# Tuning a minibinder against a Ligilactobacillus minor capsid protein

The binder covers a stretch of β-strands on the Ligilactobacillus minor capsid protein, together with neighboring loops and the N-terminal segment. This surface mixes exposed hydrophobic side chains with polar and charged ones. The binder, 85 residues long, lays two helices across it.

Target sequence: MMPLVSRKLCKQSISLLKESAKKDRFGKSVTTTTGTEIKNVLVQEQTIYSGTNDNRQVTANAVAFLFDKISSPMPQLDRHSVGKKIEYHGQQWTITNLVTNYYPTNPNKVFSYEIEVL

Starting binder: DDDDDDLDEELRAFMQLLFRRFLRVMQRTAGASPAEKRETFREFLRFLRRLFNAAAPRMSPRQRRAFRRLLRYLERRYRRFLAAA

In silico complex, binder last:
């Protein structure tokens, strides 16, 4: 299998995070975070500004691209993944949108995910 | 030939991904200043060129021409988007 997208382009990694909240003996919430590392990912960081000069805000995010036959492991993602977090370069990002791209001739087979984060 | 059919399917999926992402980038930047729109467009073009360069060795001449036509189309659309803003 010789994918169109080269592994040489997809040299980054992310972790899909799962958070659990528990209380300690003082009743304080303690968050435990576990992650699943996904290798061979392409991350595009892009800053998008909106608003006026006086009220400018960054609304742009990063996008992590996962490609069939390249990214490993390939997770199963859906709309319930929005709101969960990823880790990239030691920082946590919240998933704000998920785009699933399918093969044109097989609408049940995922070609790629675009994981948009803020 | 069977490998060519698989690559054609992958190329179509990849071009659809790029076209859909182009639309989202334009939508995301609709409220930005002209200068910020230009910088976002430059970043997007660099991204597209990186993807083409990475994929091009695995493409036939026909497939490269199709991909280049898409890139030129997206560039023209974005220039019109900047001019209308």
């Amino acid at each position: 299998m010789m994918p169109l997208v080269s592994r040489k382009l997809c040299k980054q990694s992310i972790s899909l995070l799962k958070e659990s909240a528990k209380k300690d003996r003082f009743g304080k919430s303690v968050t435990t975070t576990t992650g699943t590392e996904i290798k061979n990912v392409l991350v595009q960081e892009q800053t998008i500004y909106s608003g006026t000069n006086d009220n400018r805000q960054v609304t742009a995010n990063a996008v992590a691209f996962l490609f069939d036959k390249i990214s490993s492991p390939m997770p199963q993602l859906d709309r319930h993944s929005v709101g969960k977090k990823i880790e990239y370069h030691g920082q946590q990002w919240t998933i704000t949108n998920l785009v699933t791209n399918y093969y044109p001739t097989n609408p049940n087979k995922v070609f790629s995910y675009e994981i948009e984060v803020l | 030939d069977d490998d060519d059919d698989d690559l054609d399917e992958e190329l179509r999926a990849f071009m659809q991904l790029l076209f859909r992402r182009f639309l989202r980038v334009m939508q995301r930047t609709a409220g930005a200043s002209p200068a910020e729109k230009r910088e976002t467009f430059r970043e997007f073009l660099r991204f597209l060129r990186r993807l083409f360069n990475a994929a091009a060795p695995r493409m036939s001449p026909r497939q490269r021409r199709a991909f280049r036509r898409l890139l030129r189309y997206l560039e023209r659309r974005y220039r019109r988007f900047l001019a209308a803003a």

All structures and binding effects here are computed with a model, not measured.

The binder's first helix runs from target L4, past the aromatic rings of target F111 and F65, to the acidic target residues E114 and E116. Its second helix returns from target Y49 and R56 toward target L9 and L4. Each variant is built on the parent, meaning the best design so far, and is compared with it. Residues belong to the binder unless labeled as the target's.

## Variant 1: E9→Q

With E9→Q, predicted binding holds about steady versus the parent. E9, early in the first helix, rests against the target loop of Y103, P104 and T105, and hydrogen-bonds to both the side chain and backbone of that threonine.

Glutamine has a similar shape but no charge. It keeps the contact with target Y103 and the side-chain bond to target T105, while R28 gains a hydrogen bond to target T59. The negative charge appears dispensable, but the parent stays as it is.

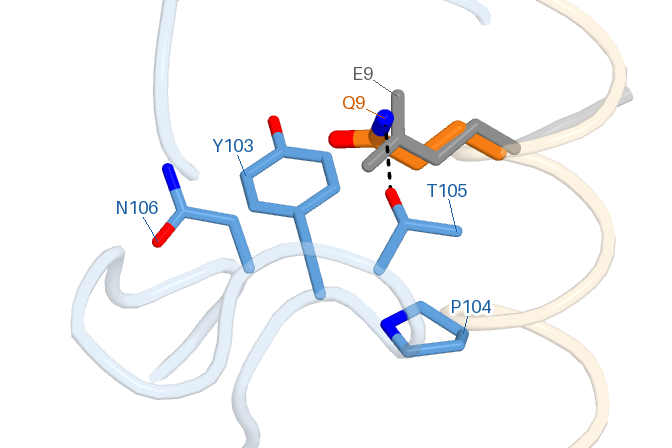
E9→Q beside target Y103, P104 and T105, with the old side chain in gray, the new one in orange and target residues in blue. Here and below, any dashes link polar atoms that lie close in one sampled model; the text follows the consensus of the predictions, so the two can differ.

## Variant 2: E9→R and E43→L

The variant with E9→R and E43→L is predicted to be strongly affinity-reducing. It cannot be placed reliably on the target, so its contacts are unknown.

Arginine brings a longer, oppositely charged side chain to the loop around target T105. In the second helix, leucine replaces a glutamate that only grazes the polar target residues Q46 and T47. Either substitution could be responsible, and neither is kept.

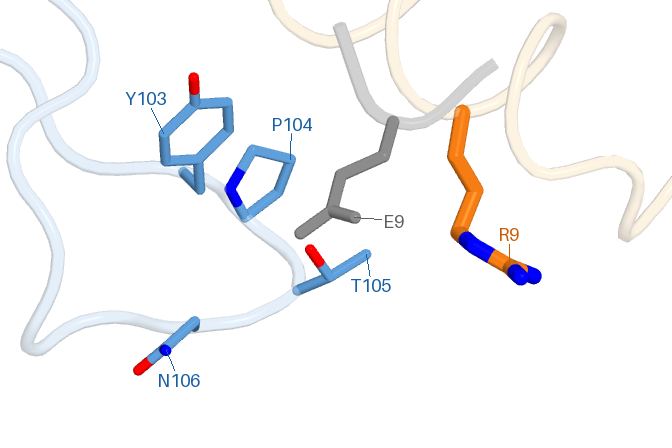
E9→R next to the target loop from Y103 to N106.

## Variant 3: R24→H and T40→N

Predicted affinity for R24→H with T40→N is severely compromised, and no trustworthy binding arrangement emerges. In the parent, R24 of the first helix lies against target V99 and forms a salt bridge with target E114. T40, in the second helix, hydrogen-bonds through its backbone to target Q46.

Histidine is shorter than arginine and mostly uncharged, so it would struggle to preserve the salt bridge. Asparagine is a weak helix former. Both are plausible costs, but this pair does not separate them.

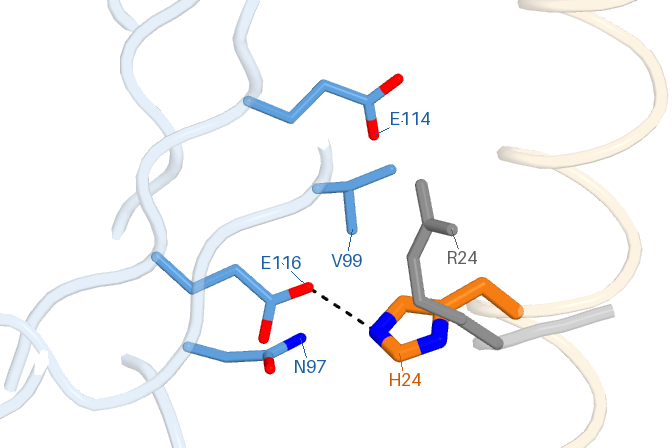
R24→H with target N97, V99, E114 and E116.

## Variant 4: E9→M

Modelled binding stays roughly level with the parent after E9→M. Methionine still leans on target P104 and T105, but gives up the hydrogen bonds and the contact with target Y103.

Taken with the glutamine variant, this suggests that those bonds add little net benefit, perhaps because water competes for them. E9 remains in place.

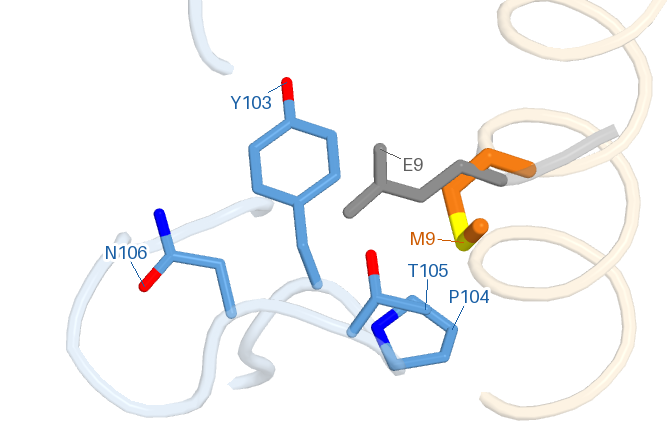
E9→M alongside target Y103, P104, T105 and N106.

## Variant 5: F47→L

The prediction classifies F47→L as affinity-enhancing. F47, in the middle of the second helix, contacts target L42, Q44 and F65. Leucine keeps the last two, and farther along the helix R58 picks up a contact with target S6.

Leucine is still hydrophobic but less bulky, which may let the helix settle more comfortably against the strands. A side chain can evidently touch less of the target and still be preferred. This variant becomes the parent.

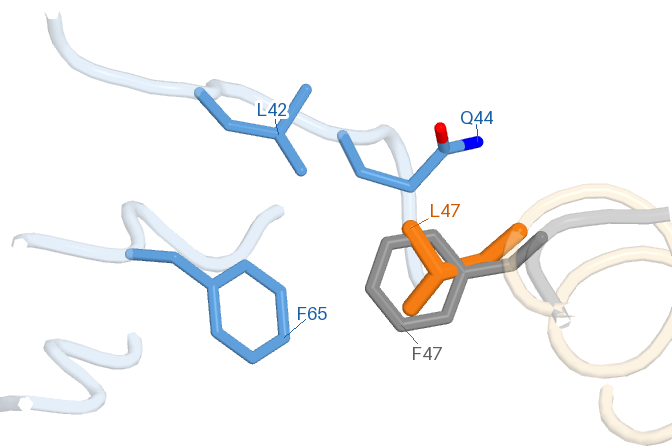
F47→L facing target L42, Q44 and F65.

## Variant 6: A32→G and E36→D

For A32→G with E36→D, computed affinity is heavily compromised, and the binder's position becomes uncertain. A32, in the loop between the helices, skims target Y49, G51 and R56. E36, early in the second helix, lies against target Y49 and forms a salt bridge with target R56.

Aspartate keeps the charge but is one carbon shorter, so it may not reach its partner. Glycine may also loosen the loop. Their separate effects are unknown, and both are dropped.

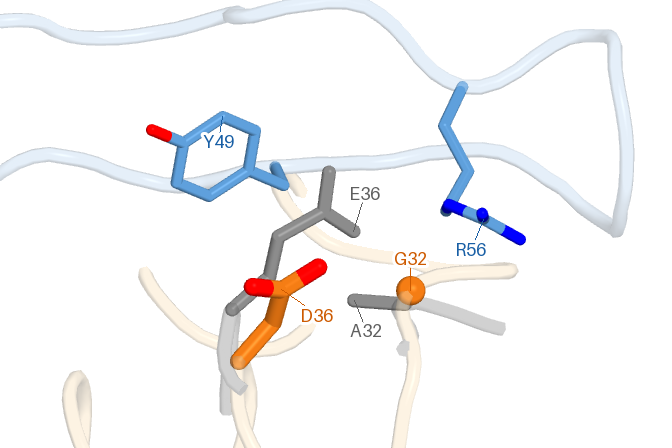
E36→D and A32→G near target Y49 and R56, with the variant laid onto the parent's pose.

## Variant 7: L17→A

With L17→A, predicted binding deteriorates sharply versus the parent. L17 projects from the middle of the first helix toward target F65, N101, F111 and E114.

The variant yields no dependable complex to inspect. Alanine removes most of a hydrophobic side chain near two aromatic rings, and this parent apparently does not compensate for the loss. The parent is unchanged.

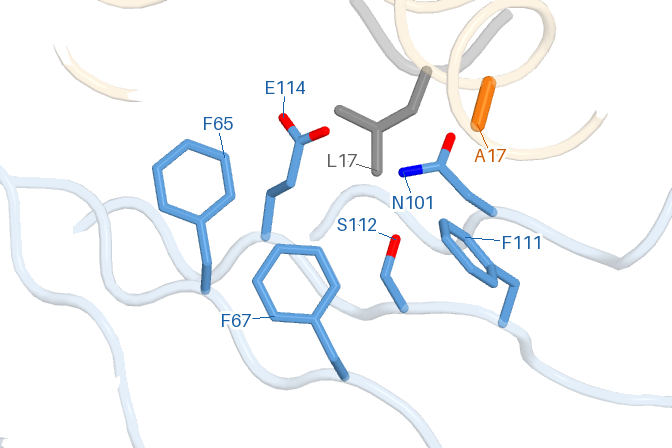
L17→A among target F65, F67, N101, F111 and E114.

## Variant 8: F44→M

F44→M falls in the strongly affinity-reducing class in the prediction, with no reliable placement on the target. F44, in the second helix, makes only slight contact with target Q46, so its interface contacts do not explain the result.

One possibility is that the rigid ring supports the binder's own fold in a way that flexible methionine cannot. F44 stays.

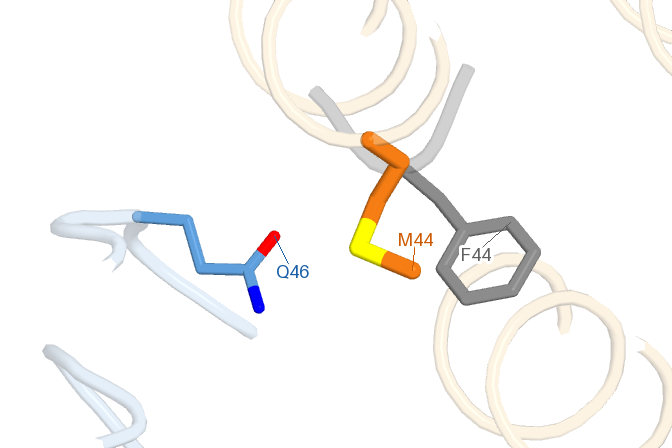
F44→M near target Q46.

## Variant 9: D3→S and A13→G

Expected affinity for D3→S with A13→G is greatly compromised, and the bound arrangement is unresolved. D3, at the start of the first helix, hardly reaches target M1. A13 sets its methyl group against target P104 and F111.

Glycine removes that group and tends to destabilize helices, while serine removes a charge that suits a helix's N-terminal end. The loss cannot be assigned to either alone, and neither is carried forward.

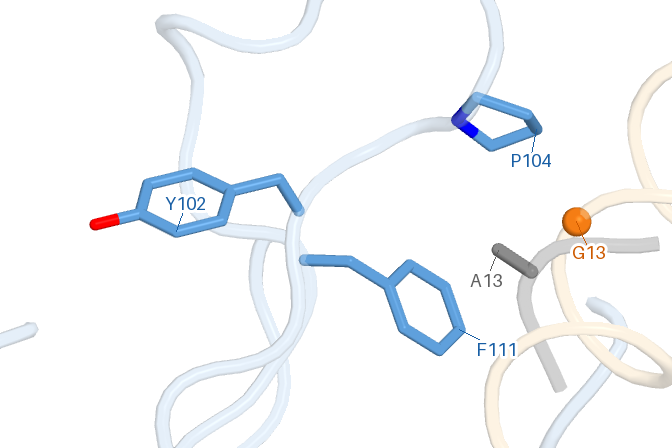
A13→G beside target Y102, P104 and F111.

## Variant 10: A54→H

With A54→H, predicted binding improves over the parent. Alanine at this second-helix position touches only target L9. Histidine contacts target K8 and L9, and hydrogen-bonds to the backbone of target L4 and S6 and to that serine's hydroxyl.

Its ring can both donate and accept hydrogen bonds, which plausibly suits a loop with exposed backbone groups. Elsewhere, E39 and T40 gain contact with target T47. The salt bridge from E10 to target K69 is lost, as are the contacts of F14 with target L4 and R58 with target S6. H54 joins L47 in the parent.

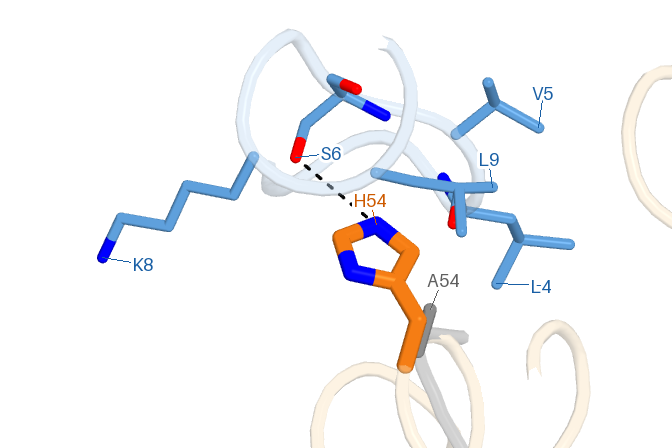
A54→H with target L4, V5, S6, K8 and L9.

## Variant 11: D6→E and A55→Q

The computed classification for D6→E with A55→Q is strongly affinity-reducing. Position 6, in the first helix, only brushes target M1 with either side chain. A55, late in the second helix, grazes target L4, whereas glutamine presses against target L4 and V5 and hydrogen-bonds to the leucine's backbone.

E10 regains its salt bridge, but R28 loses a hydrogen bond to target T59, and E39 loses interactions with target T47 and Y49. The local gains may come at the expense of the far end of the interface. The pair is discarded.

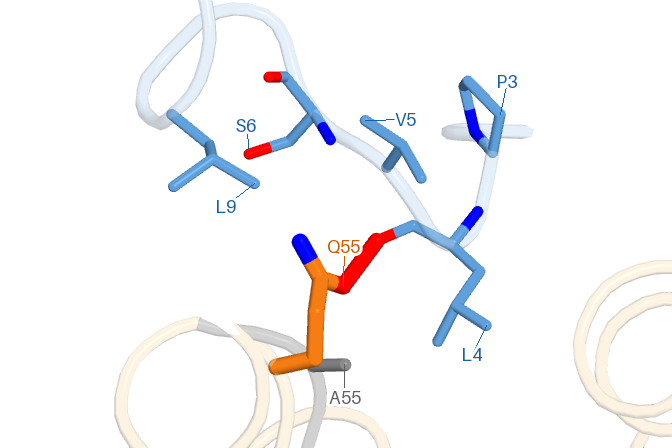
A55→Q beside target P3, L4, V5, S6 and L9.

## Variant 12: A55→Q

Predicted affinity for A55→Q alone is compromised, though less than for the pair, which suggests that D6→E adds to the loss there. Glutamine now only skims target L4, V5, S6 and L9.

E10 again recovers its salt bridge to target K69, and E39 again loses contacts with target T47 and Y49. A longer, polar side chain here may disturb how the second helix lies. The parent keeps A55.

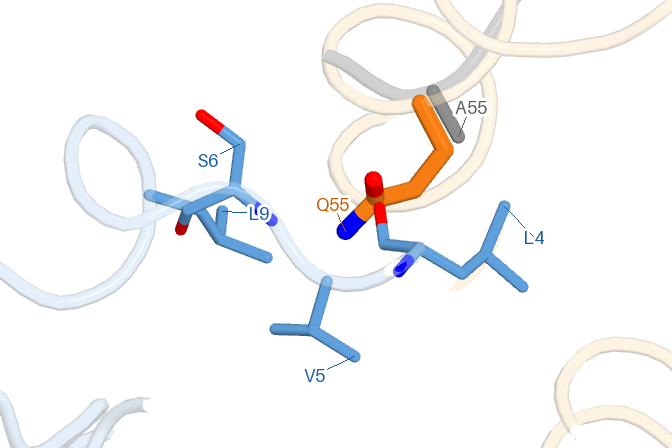
A55→Q near target L4, V5, S6 and L9.

## Variant 13: A32→L

After A32→L, modelled binding deteriorates greatly versus the parent. Leucine makes fuller contact with target Y49 and R56 than alanine does, and R20 and R21 gain hydrogen bonds to target N101 and Q46, respectively.

However, the hydrogen bonds from R28 to target T59 and from E39 to target Y49 disappear. Extra bulk in the loop may displace the polar interactions on either side of it. A32 is retained.

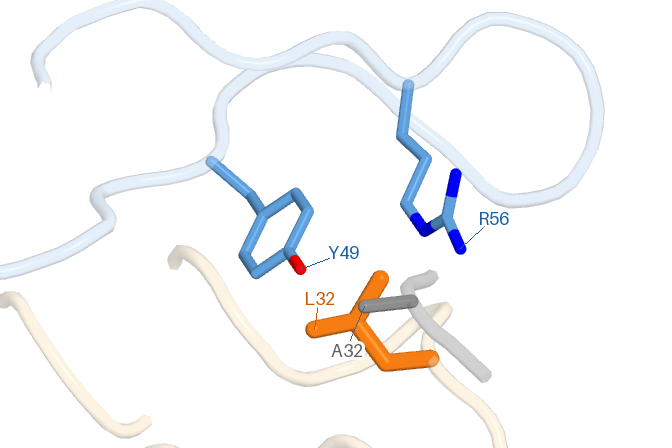
A32→L next to target Y49 and R56.

## Variant 14: L17→A and L18→S

The variant with L17→A and L18→S is predicted to be affinity-enhancing. In this parent, L17 contacts target N101 and F111, and alanine keeps both. Its neighbor at position 18 has no consistent target contact before or after.

E10 recovers its salt bridge to target K69. A13 moves from target P104 to Y103, and F14 trades target V5 and F67 for target L4. These changes suggest that the first helix reseats slightly.

L17→A has the opposite outcome in variant 7, but both S18 and H54 are new since then, so neither can be singled out as the reason. A17 and S18 enter the parent together.

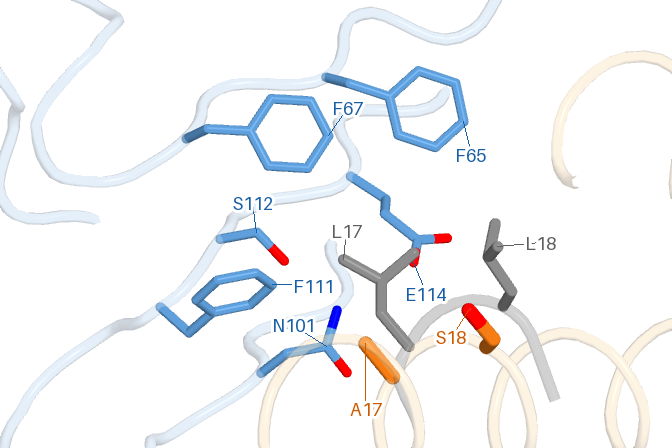
L17→A and L18→S with target F65, F67, N101 and F111.

## Variant 15: A32→L

On this parent, computed affinity for A32→L is severely compromised. Alanine now sits against target R56, while leucine scarcely touches it and the binder shifts on the target.

A17 loses target F111, R20 loses its hydrogen bond to target N101, and the backbone of R28 loses its bond to target R56. Both leucine variants point to limited room at this loop, so alanine stays.

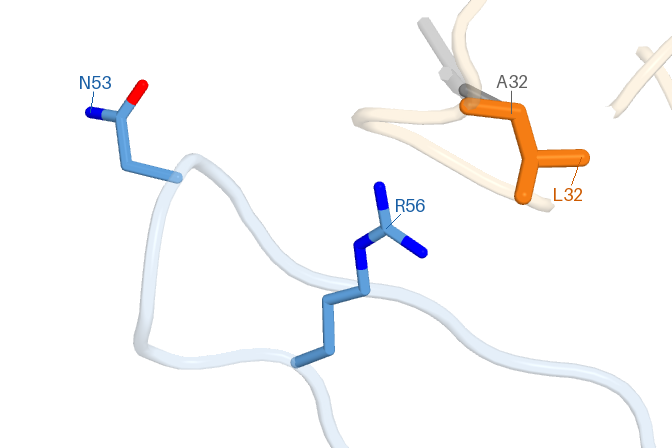
A32→L near target N53 and R56.

## Variant 16: A55→Q

With A55→Q, predicted binding falls far below that of the parent. Alanine rests on target L4, and glutamine extends the contact to target V5 and S6.

Meanwhile, E10 loses its packing against target L4, A17 against target F111, and E36 against target Y49. As before, accommodating glutamine seems to unsettle distant contacts. The substitution is not kept.

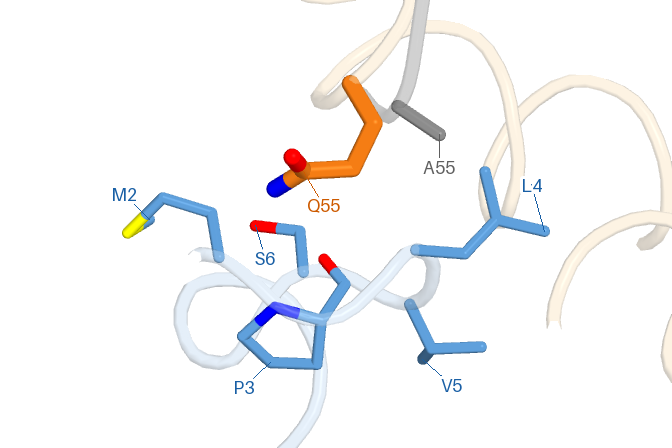
A55→Q along the target segment from M2 to S6.

## The resulting design

The best design is variant 14, which carries L17→A, L18→S, F47→L and A54→H. Its predicted binding is far better than that of the starting binder, and its interface is modelled with confidence.

Final binder: DDDDDDLDEELRAFMQASFRRFLRVMQRTAGASPAEKRETFREFLRLLRRLFNHAAPRMSPRQRRAFRRLLRYLERRYRRFLAAA

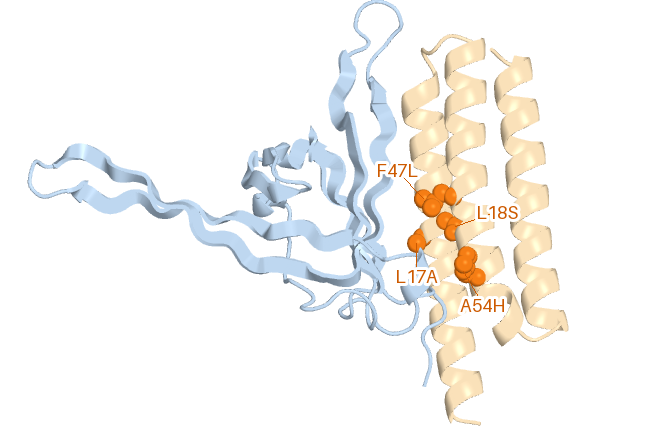
The final complex, with the target in pale blue, the binder in pale orange and the side chains that differ from the start as orange spheres.

## What this target wants from a binder

The predictions favor hydrophobic packing flanked by matched charges. L7, L11, F14, A55 and M59 gather around target L4, while A13, F14 and A17 cover target F111. Salt bridges join E10 to target K69, R21 and R24 to target E114, R28 to target E116, and E36 to target R56, although none of these charged positions is tested alone.

They favor leucine over phenylalanine at position 47, against target F65. They also favor histidine at 54, beside target S6 and L9, though its hydrogen bonds do not persist in the final model. Position 9 accepts glutamate, glutamine or methionine. Alanine at 17 is favored only in the design that also has S18 and H54.

The predictions disfavor leucine at 32 and glutamine at 55, where alanine does better even when the larger residue adds contacts, and they disfavor methionine in place of F44. With less certainty, the paired substitutions warn against shortening the salt-bridging side chains at 24 and 36 or placing glycine at 13 or 32.